Substitutions in a nanobody modelled against a DUF2087 protein

The target was a DUF2087 domain-containing protein from Mycoplasmatota, possibly a single domain of it.

Target sequence: MKFDISDDDFNAFLETYVLSRTPLKFKEVPAKEKRKYMMLCMIIHHIDPTKIYHEFELNDILKPMVDDYVMIRRYLVDYGFLNREIDGSKYWVDCDLTEYSKFNKA

Starting nanobody, numbered sequentially along the chain: QVQLVESGGGSVQAGGSLRLSCAASGNTSSINRMGWFRQAPGKEREGVAALLVKRRTAYYADSVKGRFTVSLDNAKNTVYLQMNSLKPEDTALYYCAALYRERDDDNGGLYTKYYWGQGTQVTVSA

Modelled complex:
């Protein structure tokens, strides 16, 4: 993981930025990087690691979670959770989800 | 460059088993993920199984969990898909895919190339 995230850090993030966990929905994209990273760690568990996505399919997953889903899609790539083809037509999971298991709880 | 050759496809009756093989050749040291995909006529290609090579972590589509197992033989650079309890719905052209990470020399960004095999047909009769 990119940051050392304590239970207190994660609980404060949940209280401030998460509107619902089932279904997953966020108030907004955090400005500070550690908080943004915790958001990405939660989101990645909603993306099927066996699938290759067209951009519109990935957008359909992200849209219910956050208003600025385009920004989140870019961050998922930039932080190494997803990768994509050079032309941007296809996306896939490029991380080990077991590293983020503590963020995958209802 | 990486080249992938699938084998092991064929016809079986429902409840049967097949083992697919995918031999990788070329510069395979940069492969971080290998996977199996399938495409039935008139349907979109779907992911079946994926293997994170370094961690040996496997992922499976819900439709095949408990029936299919992906494994890697590092000595032969070969990934396998063991398919048990086959159903007619598993009928498809099965593709092996390898994913390796490469830096974009022109833009300095990180990106990944996908290499695909030619495919091997699996047909499951009722």
């Amino acid at each position: 993981m990119k940051f050392d995230i304590s239970d207190d850090d994660f609980n404060a993030f949940l209280e401030t930025y998460v509107l619902s966990r089932t279904p997953l929905k966020f108030k907004e994209v955090p400005a500070k990087e550690k908080r943004k990273y915790m958001m990405l760690c939660m989101i990645i568990h909603h993306i099927d690691p066996t699938k290759i996505y067209h951009e519109f399919e990935l957008n359909d997953i992200l849209k219910p979670m956050v208003d600025d889903y385009v920004m989140i899609r870019r961050y998922l790539v930039d932080y190494g959770f997803l990768n994509r083809e050079i032309d941007g037509s296809k996306y896939w999971v490029d991380c080990d989800l077991t590293e983020y298991s503590k963020f995958n709880k209802a | 460059q990486v080249q992938l050759v699938e084998s092991g496809g064929g016809s079986v009756q429902a409840g049967g088993s097949l083992r697919l093989s995918c031999a990788a050749s070329g510069n395979t040291s940069s492969i971080n993920r290998m996977g199996w995909f399938r495409q039935a006529p008139g349907k979109e290609r779907e992911g079946v199984a994926a293997l994170l090579v370094k961690r040996r972590t496997a992922y499976y589509a819900d439709s095949v969990k408990g029936r299919f197992t992906v494994s890697l033989d590092n000595a032969k650079n070969t990934v396998y898909l063991q398919m048990n309890s086959l159903k007619p719905e598993d009928t498809a052209l099965y593709y092996c895919a390898a994913l390796y990470r490469e830096r974009d020399d022109d833009n300095g960004g990180l990106y990944t190339k996908y290499y695909w095999g030619q495919g091997t047909q699996v047909t499951v009769s009722a």

All structures and binding effects described here were computed, and none was measured in an experiment.

Step 1. With A50N+Y59G, predicted binding was much weaker. In CDR2 of the nanobody, Y59 had packed against target P49 and L97 and hydrogen-bonded to the L97 backbone, while A50 only grazed target P49 and T50. The variant could not be placed reliably. Glycine removed the whole tyrosine side chain, a plausible cause, although the larger asparagine may also have fitted poorly.

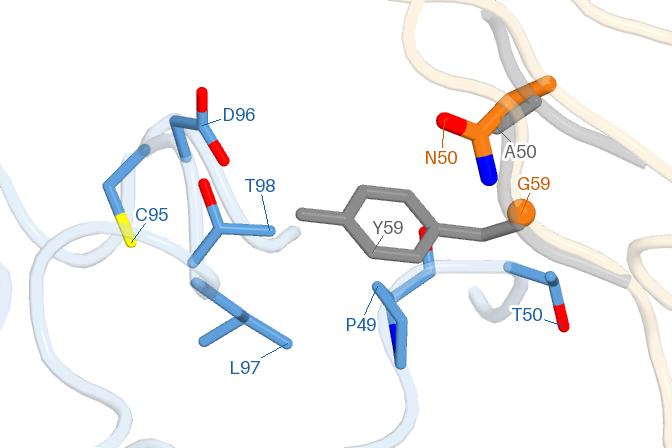
Y59G and A50N are laid onto the earlier design's pose near target P49, T50 and L97, with old side chains gray, new ones orange and target residues blue. Dashes in these pictures mark polar contacts in a single prediction; the description keeps to bonds found in a majority of the models.

Step 2. R33L+Y114H lowered predicted affinity sharply and left the binding position uncertain. R33, in CDR1, had hydrogen-bonded to the target backbone at P49 and V93, which a leucine side chain cannot do. Y114, in CDR3, had lain against target I52 and W92, and histidine offered them a smaller, more polar ring. Either loss could have been responsible.

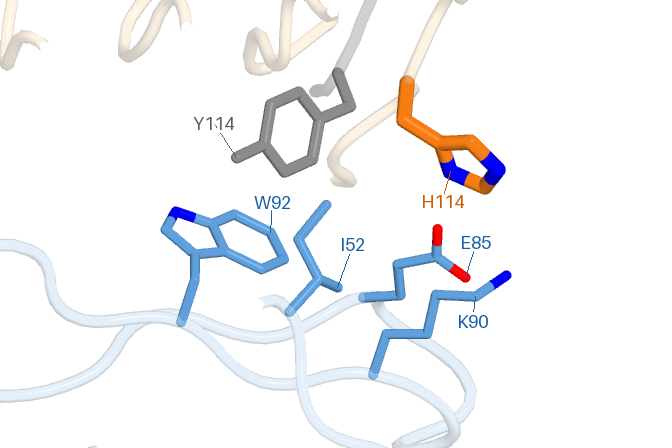
Y114H is shown with target I52, E85, K90 and W92.

Step 3. After Y59W+Y114V, computed binding went down steeply, again without a dependable model of the complex. Tryptophan may have been too bulky for the place Y59 had occupied beside target P49 and L97, and valine too short to cover target I52 and W92.

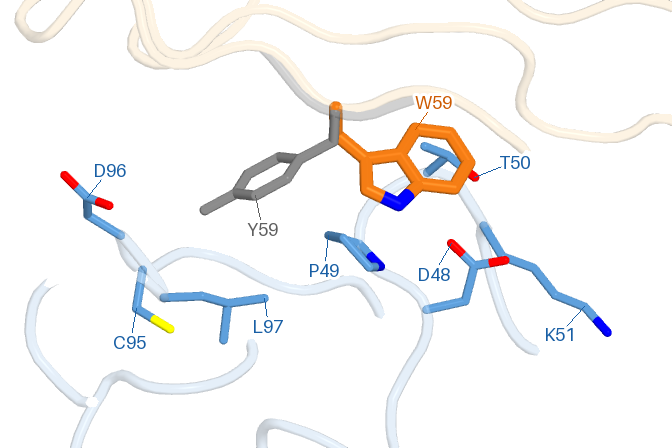
Y59W is laid onto the earlier design's pose near target P49, C95 and L97.

Step 4. The modelled interface deteriorated with Y59F+T112W, and its geometry was in doubt. Phenylalanine kept the ring at 59 but lacked the hydroxyl for bonding to the target backbone. In CDR3, tryptophan replaced a small threonine that had hydrogen-bonded to target N83 and packed on W92. The two effects could not be separated.

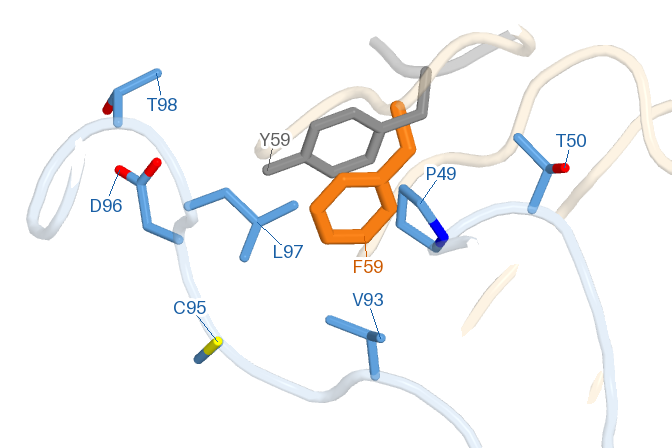
Y59F is shown with target P49, C95 and L97.

Step 5. T57V made predicted binding much stronger. Threonine at this CDR2 position had scarcely reached target D96, whereas valine, similar in shape but with a methyl in place of the hydroxyl, packed against it. The nanobody's L52 and R55 also gained packing on target D94, and R55 a hydrogen bond to its backbone. A nonpolar group apparently let CDR2 settle more closely against this acidic loop. The variant became the parent sequence.

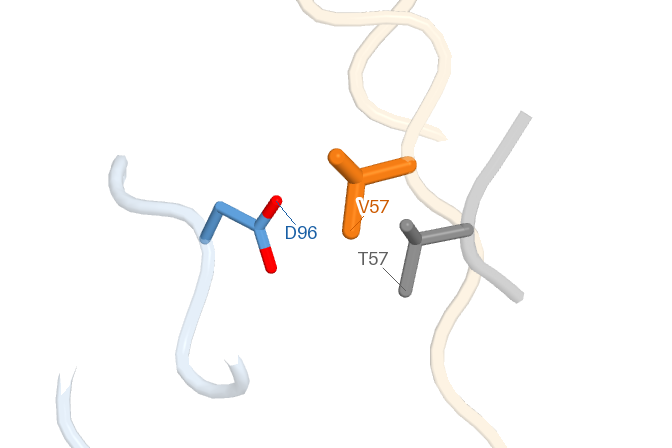
T57V is shown with target D96.

Step 6. Predicted affinity was far lower for R33M+L52V, which yielded no trustworthy binding position. In the parent, R33 bonded to the target backbone and also rested on target W92, while L52 of CDR2 packed on target D94. Methionine retained some length but no hydrogen-bond donor in its side chain, and valine shortened the reach toward D94, so both may have contributed.

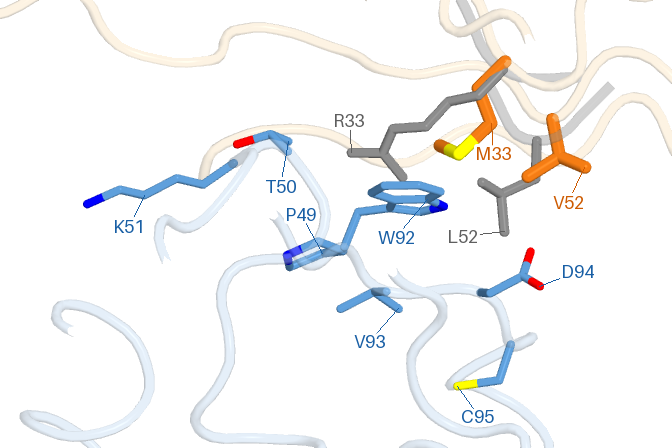
R33M and L52V are laid onto the earlier design's pose near target P49, W92, V93 and D94.

Step 7. L99F+T112N improved the modelled interface. Both CDR3 residues had been packing on target W92. Phenylalanine extended that contact to target I52, and asparagine to target N83. The nanobody's Y114 gained packing on target E85, and framework W116 on target I52. Fuller coverage of the hydrophobic patch around W92 may explain the gain, though neither substitution was tested alone. Both entered the parent sequence.

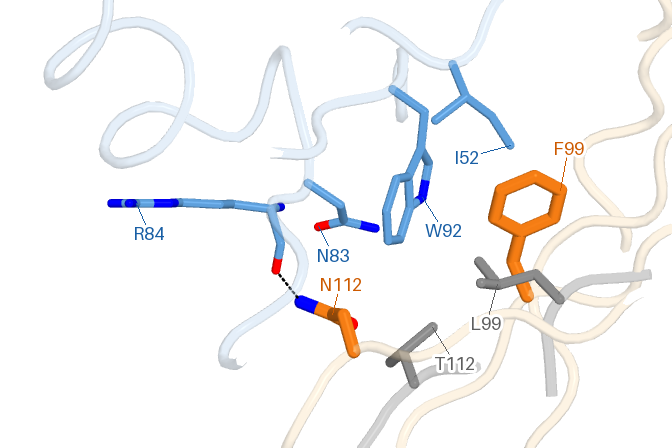
T112N and L99F are shown with target I52, N83 and W92.

Step 8. Computed binding went down with R101S+N112Y. In CDR3, R101 had lightly touched target N83 and D94, and serine made no lasting contact. Tyrosine at 112 packed on the same target residues as asparagine, N83 and W92, but the nanobody's Y114 lost its contact with W92. The added ring may have displaced a neighbour without gaining a new partner.

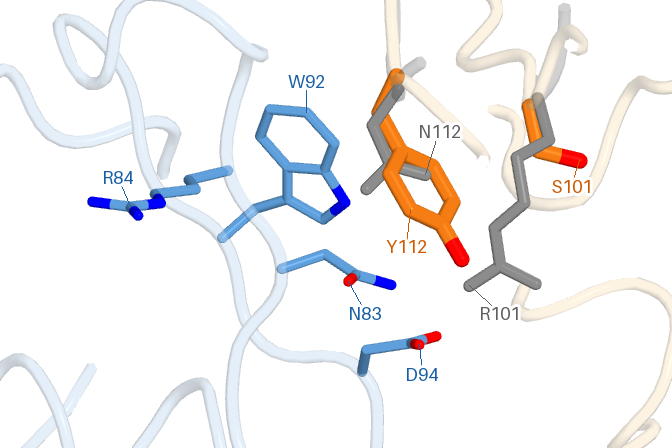
N112Y and R101S are shown with target N83, W92 and D94.

Step 9. G109Y left predicted affinity essentially unchanged. Neither glycine nor tyrosine at this CDR3 position kept in contact with the target, so the ring apparently had nothing to pack against. The parent sequence was retained.

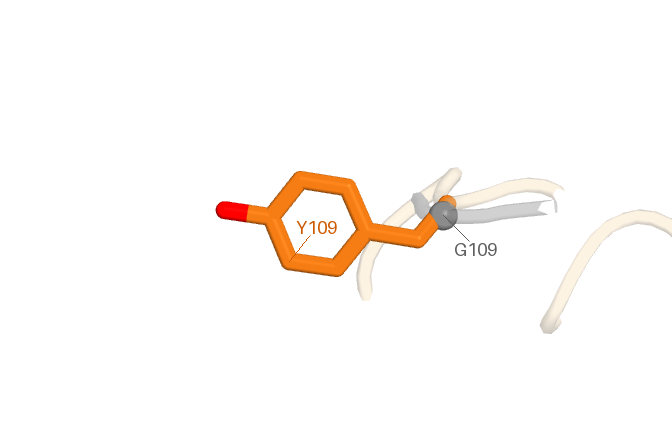
G109Y is shown, with no target residue close enough to be drawn.

Step 10. For R55K+Y114W, predicted affinity was higher. Lysine reproduced arginine's contacts, a hydrogen bond to the target D94 backbone and packing on C95. Y114 had packed on target I52, E85, K90 and W92; tryptophan kept I52 and W92 and bonded to E85 through its own backbone. Nanobody N32 gained a hydrogen bond to target D94, F99 shifted from target I52 to E85, and N112 lost its packing. The broader indole ring may have suited the hydrophobic patch, but its share of the gain was not isolated. Both substitutions were carried into the parent sequence.

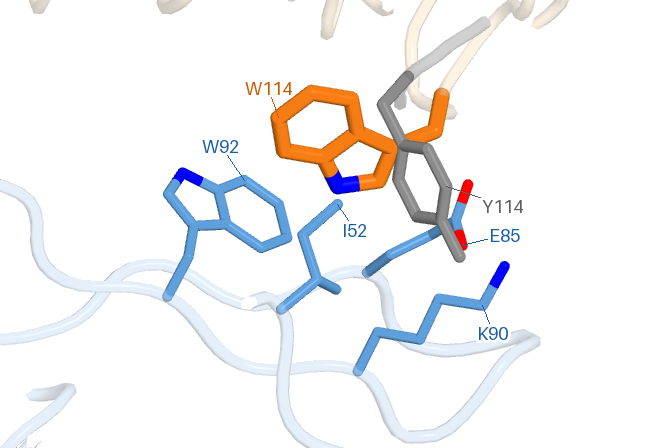
Y114W is shown with target I52, E85, K90 and W92.

Step 11. R33K+L52M made little difference to computed binding. Lysine preserved the hydrogen bonds to the target backbone at P49 and V93 but lost the packing on W92. Methionine touched target C95 and D96, where leucine had touched D94 and C95. Other exchanges seemed to balance: nanobody Y59, for example, traded its bond to the target C95 backbone for one to D96. The pair was not adopted.

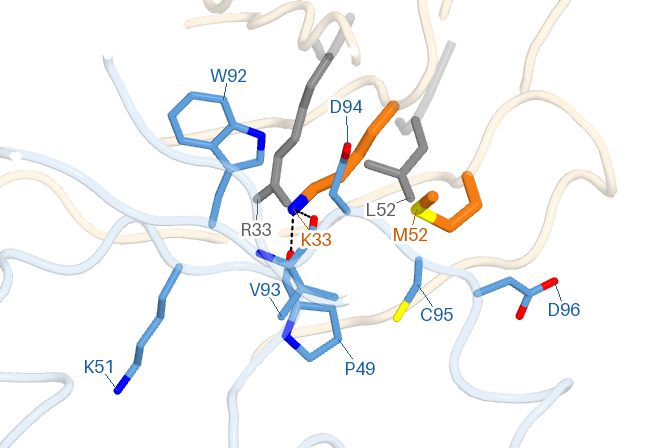
R33K and L52M are shown with target P49, W92, V93, D94, C95 and D96.

Step 12. Predicted binding was far weaker with Y59N+N112D. Asparagine at 59 still met target P49 and the C95 backbone, but lost both the packing and the hydrogen bond at L97. N112 had only brushed target E85, whereas aspartate packed on target I86 and bonded to its backbone. Despite this and other new contacts, nanobody N32 and R33 lost their bonds to target D94 and V93. The shorter side chain at 59 and a negative charge near E85 were both possible causes.

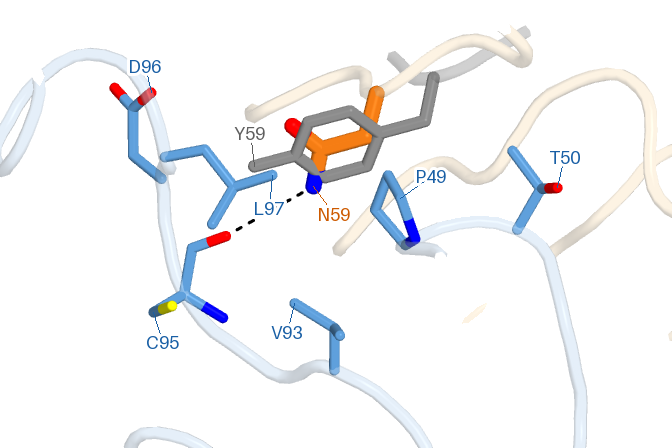
Y59N is shown with target P49, C95 and L97.

Step 13. With R33K+K113R, the modelled interface deteriorated greatly. K33 again kept both backbone bonds and lost target W92. In CDR3, K113 had packed on target E85, but arginine left it and barely reached W92. Nanobody L52 and K55 also moved from target D94 toward D96. Since R33K had been tolerated in step 11, suspicion fell on K113R, although L52M might have compensated in that earlier variant.

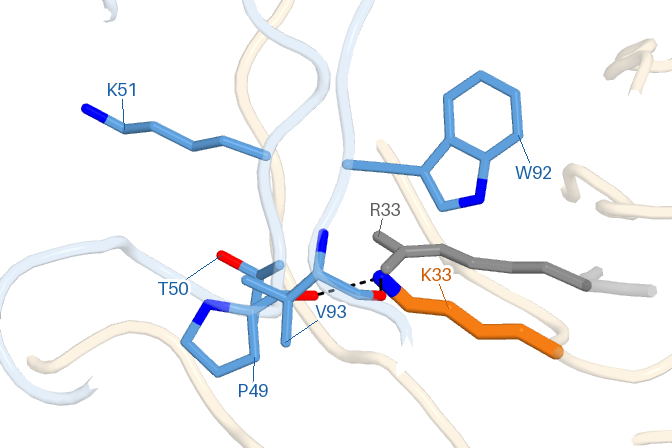
R33K is shown with target P49, W92 and V93.

Step 14. R33F+K113Y lowered predicted affinity. Phenylalanine packed on target W92, as arginine had, but could not bond to the backbone at P49 and V93. Tyrosine at 113 made no persistent contact, and lysine's packing on target E85 was lost, along with the contacts of nanobody F99 and W114 with that residue. Aromatic bulk appeared to be a poor replacement for this pair of flexible, positive side chains.

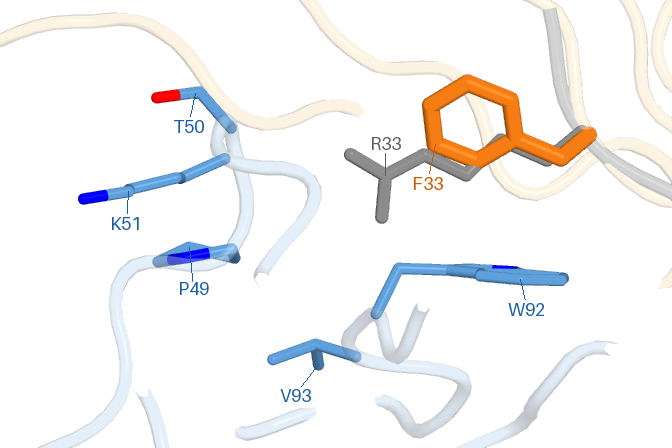
R33F is shown with target P49, W92 and V93.

Step 15. Computed binding went down a long way with L52A+F99Y. Alanine no longer reached target D94 and C95, and tyrosine kept phenylalanine's contact with target W92 but not with E85. The bond from nanobody N32 to target D94 also disappeared. A gap at 52, a poorly accommodated hydroxyl at 99, or both could have accounted for the decline.

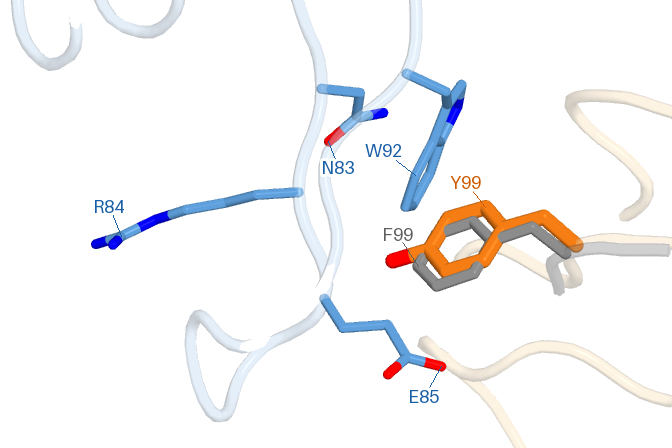
F99Y is shown with target E85 and W92.

Step 16. Y59H weakened predicted binding. Histidine still packed on target P49 and L97 and bonded to the L97 backbone, but tyrosine's bond to the C95 backbone was gone. Nanobody N32, R33 and F99 also lost contacts with target D94, V93 and E85, respectively. This single substitution suggested that tyrosine's particular size and hydroxyl position helped to seat the wider interface.

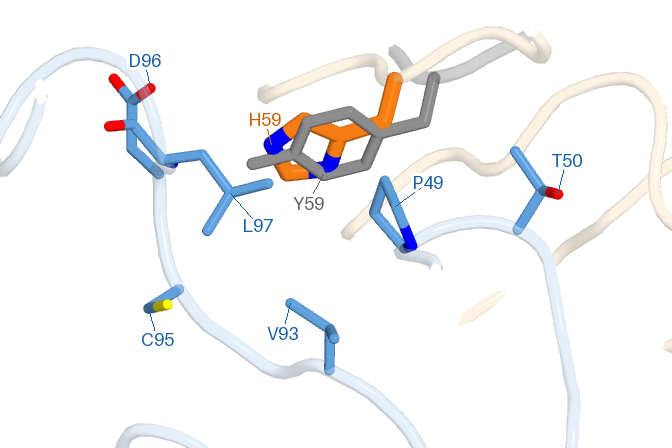
Y59H is shown with target P49, C95 and L97.

Step 17. Predicted affinity was lower with W114H. Histidine hydrogen-bonded to target E85 but gave up tryptophan's packing on I52 and W92. Nanobody F99 moved from target E85 to I52, and N112 gained bonds to target N83 and the R84 backbone, while N32 lost its bond to target D94. The new polar contacts apparently did not make up for losing a large ring on a hydrophobic surface.

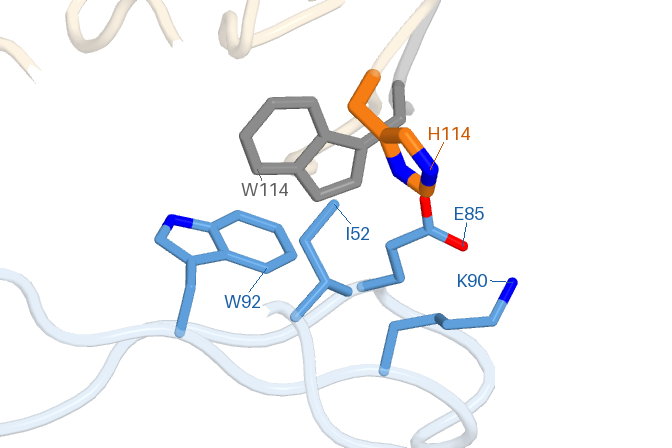
W114H is shown with target I52, E85 and W92.

Step 18. Y59P caused a large deterioration of the modelled interface. Proline touched only target P49, losing the packing on L97 and both bonds to the target backbone. Nanobody N32 and F99 again lost target D94 and E85. Proline lacked tyrosine's reach and hydroxyl, and it may also have strained the nanobody's backbone.

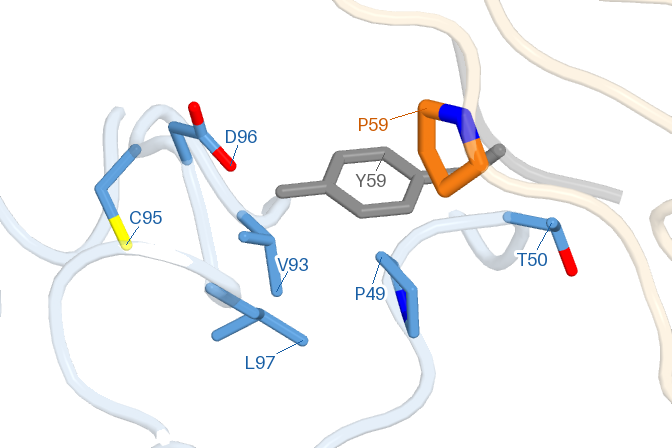
Y59P is shown with target P49, C95 and L97.

Step 19. With L52A+R101L, computed binding went down. Alanine only grazed target D94, where leucine had packed on D94 and C95. R101 had been hydrogen-bonding to target N83, and leucine made no stable contact in its place. Nanobody Y59 shifted from target L97 to V93, and N32 lost its bond to target D94. The losses were spread too widely to assign to either substitution.

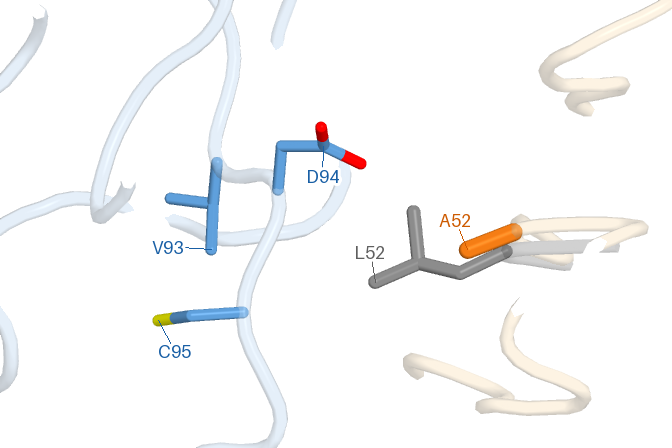
L52A is shown with target V93, D94 and C95.

The best design was the parent sequence from step 10, carrying T57V+L99F+T112N+R55K+Y114W. Its predicted binding was much stronger than that of the starting nanobody, and its interface was modelled with confidence.

Final sequence: QVQLVESGGGSVQAGGSLRLSCAASGNTSSINRMGWFRQAPGKEREGVAALLVKKRVAYYADSVKGRFTVSLDNAKNTVYLQMNSLKPEDTALYYCAAFYRERDDDNGGLYNKWYWGQGTQVTVSA

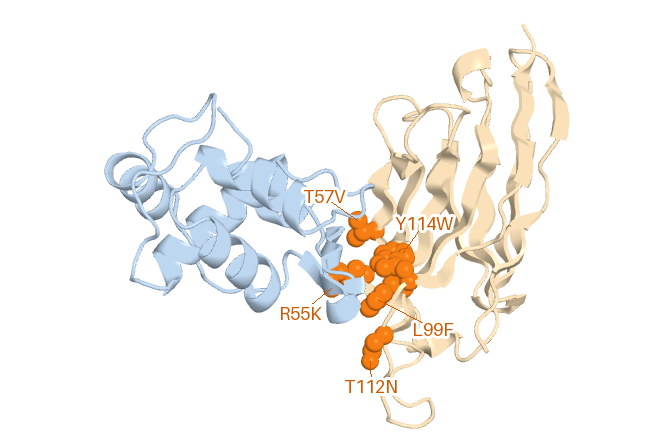
The whole final complex is shown with the target pale blue, the nanobody pale orange and the side chains that differ from the start as orange spheres.

The predictions favored a binder that covered the target's hydrophobic I52 and W92 with aromatic side chains. Nanobody W114 touched both, with F99 on W92 and framework F37 and W116 on I52. Histidine at 114 was disfavored. Alongside this patch, nanobody K113 lay on target E85 and R101 bonded to target N83, and every variant that replaced either had weaker predicted binding, although each carried a second substitution.

The exposed target backbone favored well-placed hydrogen-bond donors. Nanobody position 33 suited a long, positive side chain reaching target P49 and V93: arginine, or lysine in one pairing. Position 59 suited tyrosine, which combined packing on target P49 and L97 with bonds to C95 and L97, and no variant that replaced it matched its parent. Along target D94 to D96, the models favored nonpolar packing from V57 and a leucine-sized residue at 52, supported by hydrogen bonds from N32 and K55. They argued against shortening 52 or removing the donor at 33, and showed no benefit from bulk at 109, which lay out of the target's reach.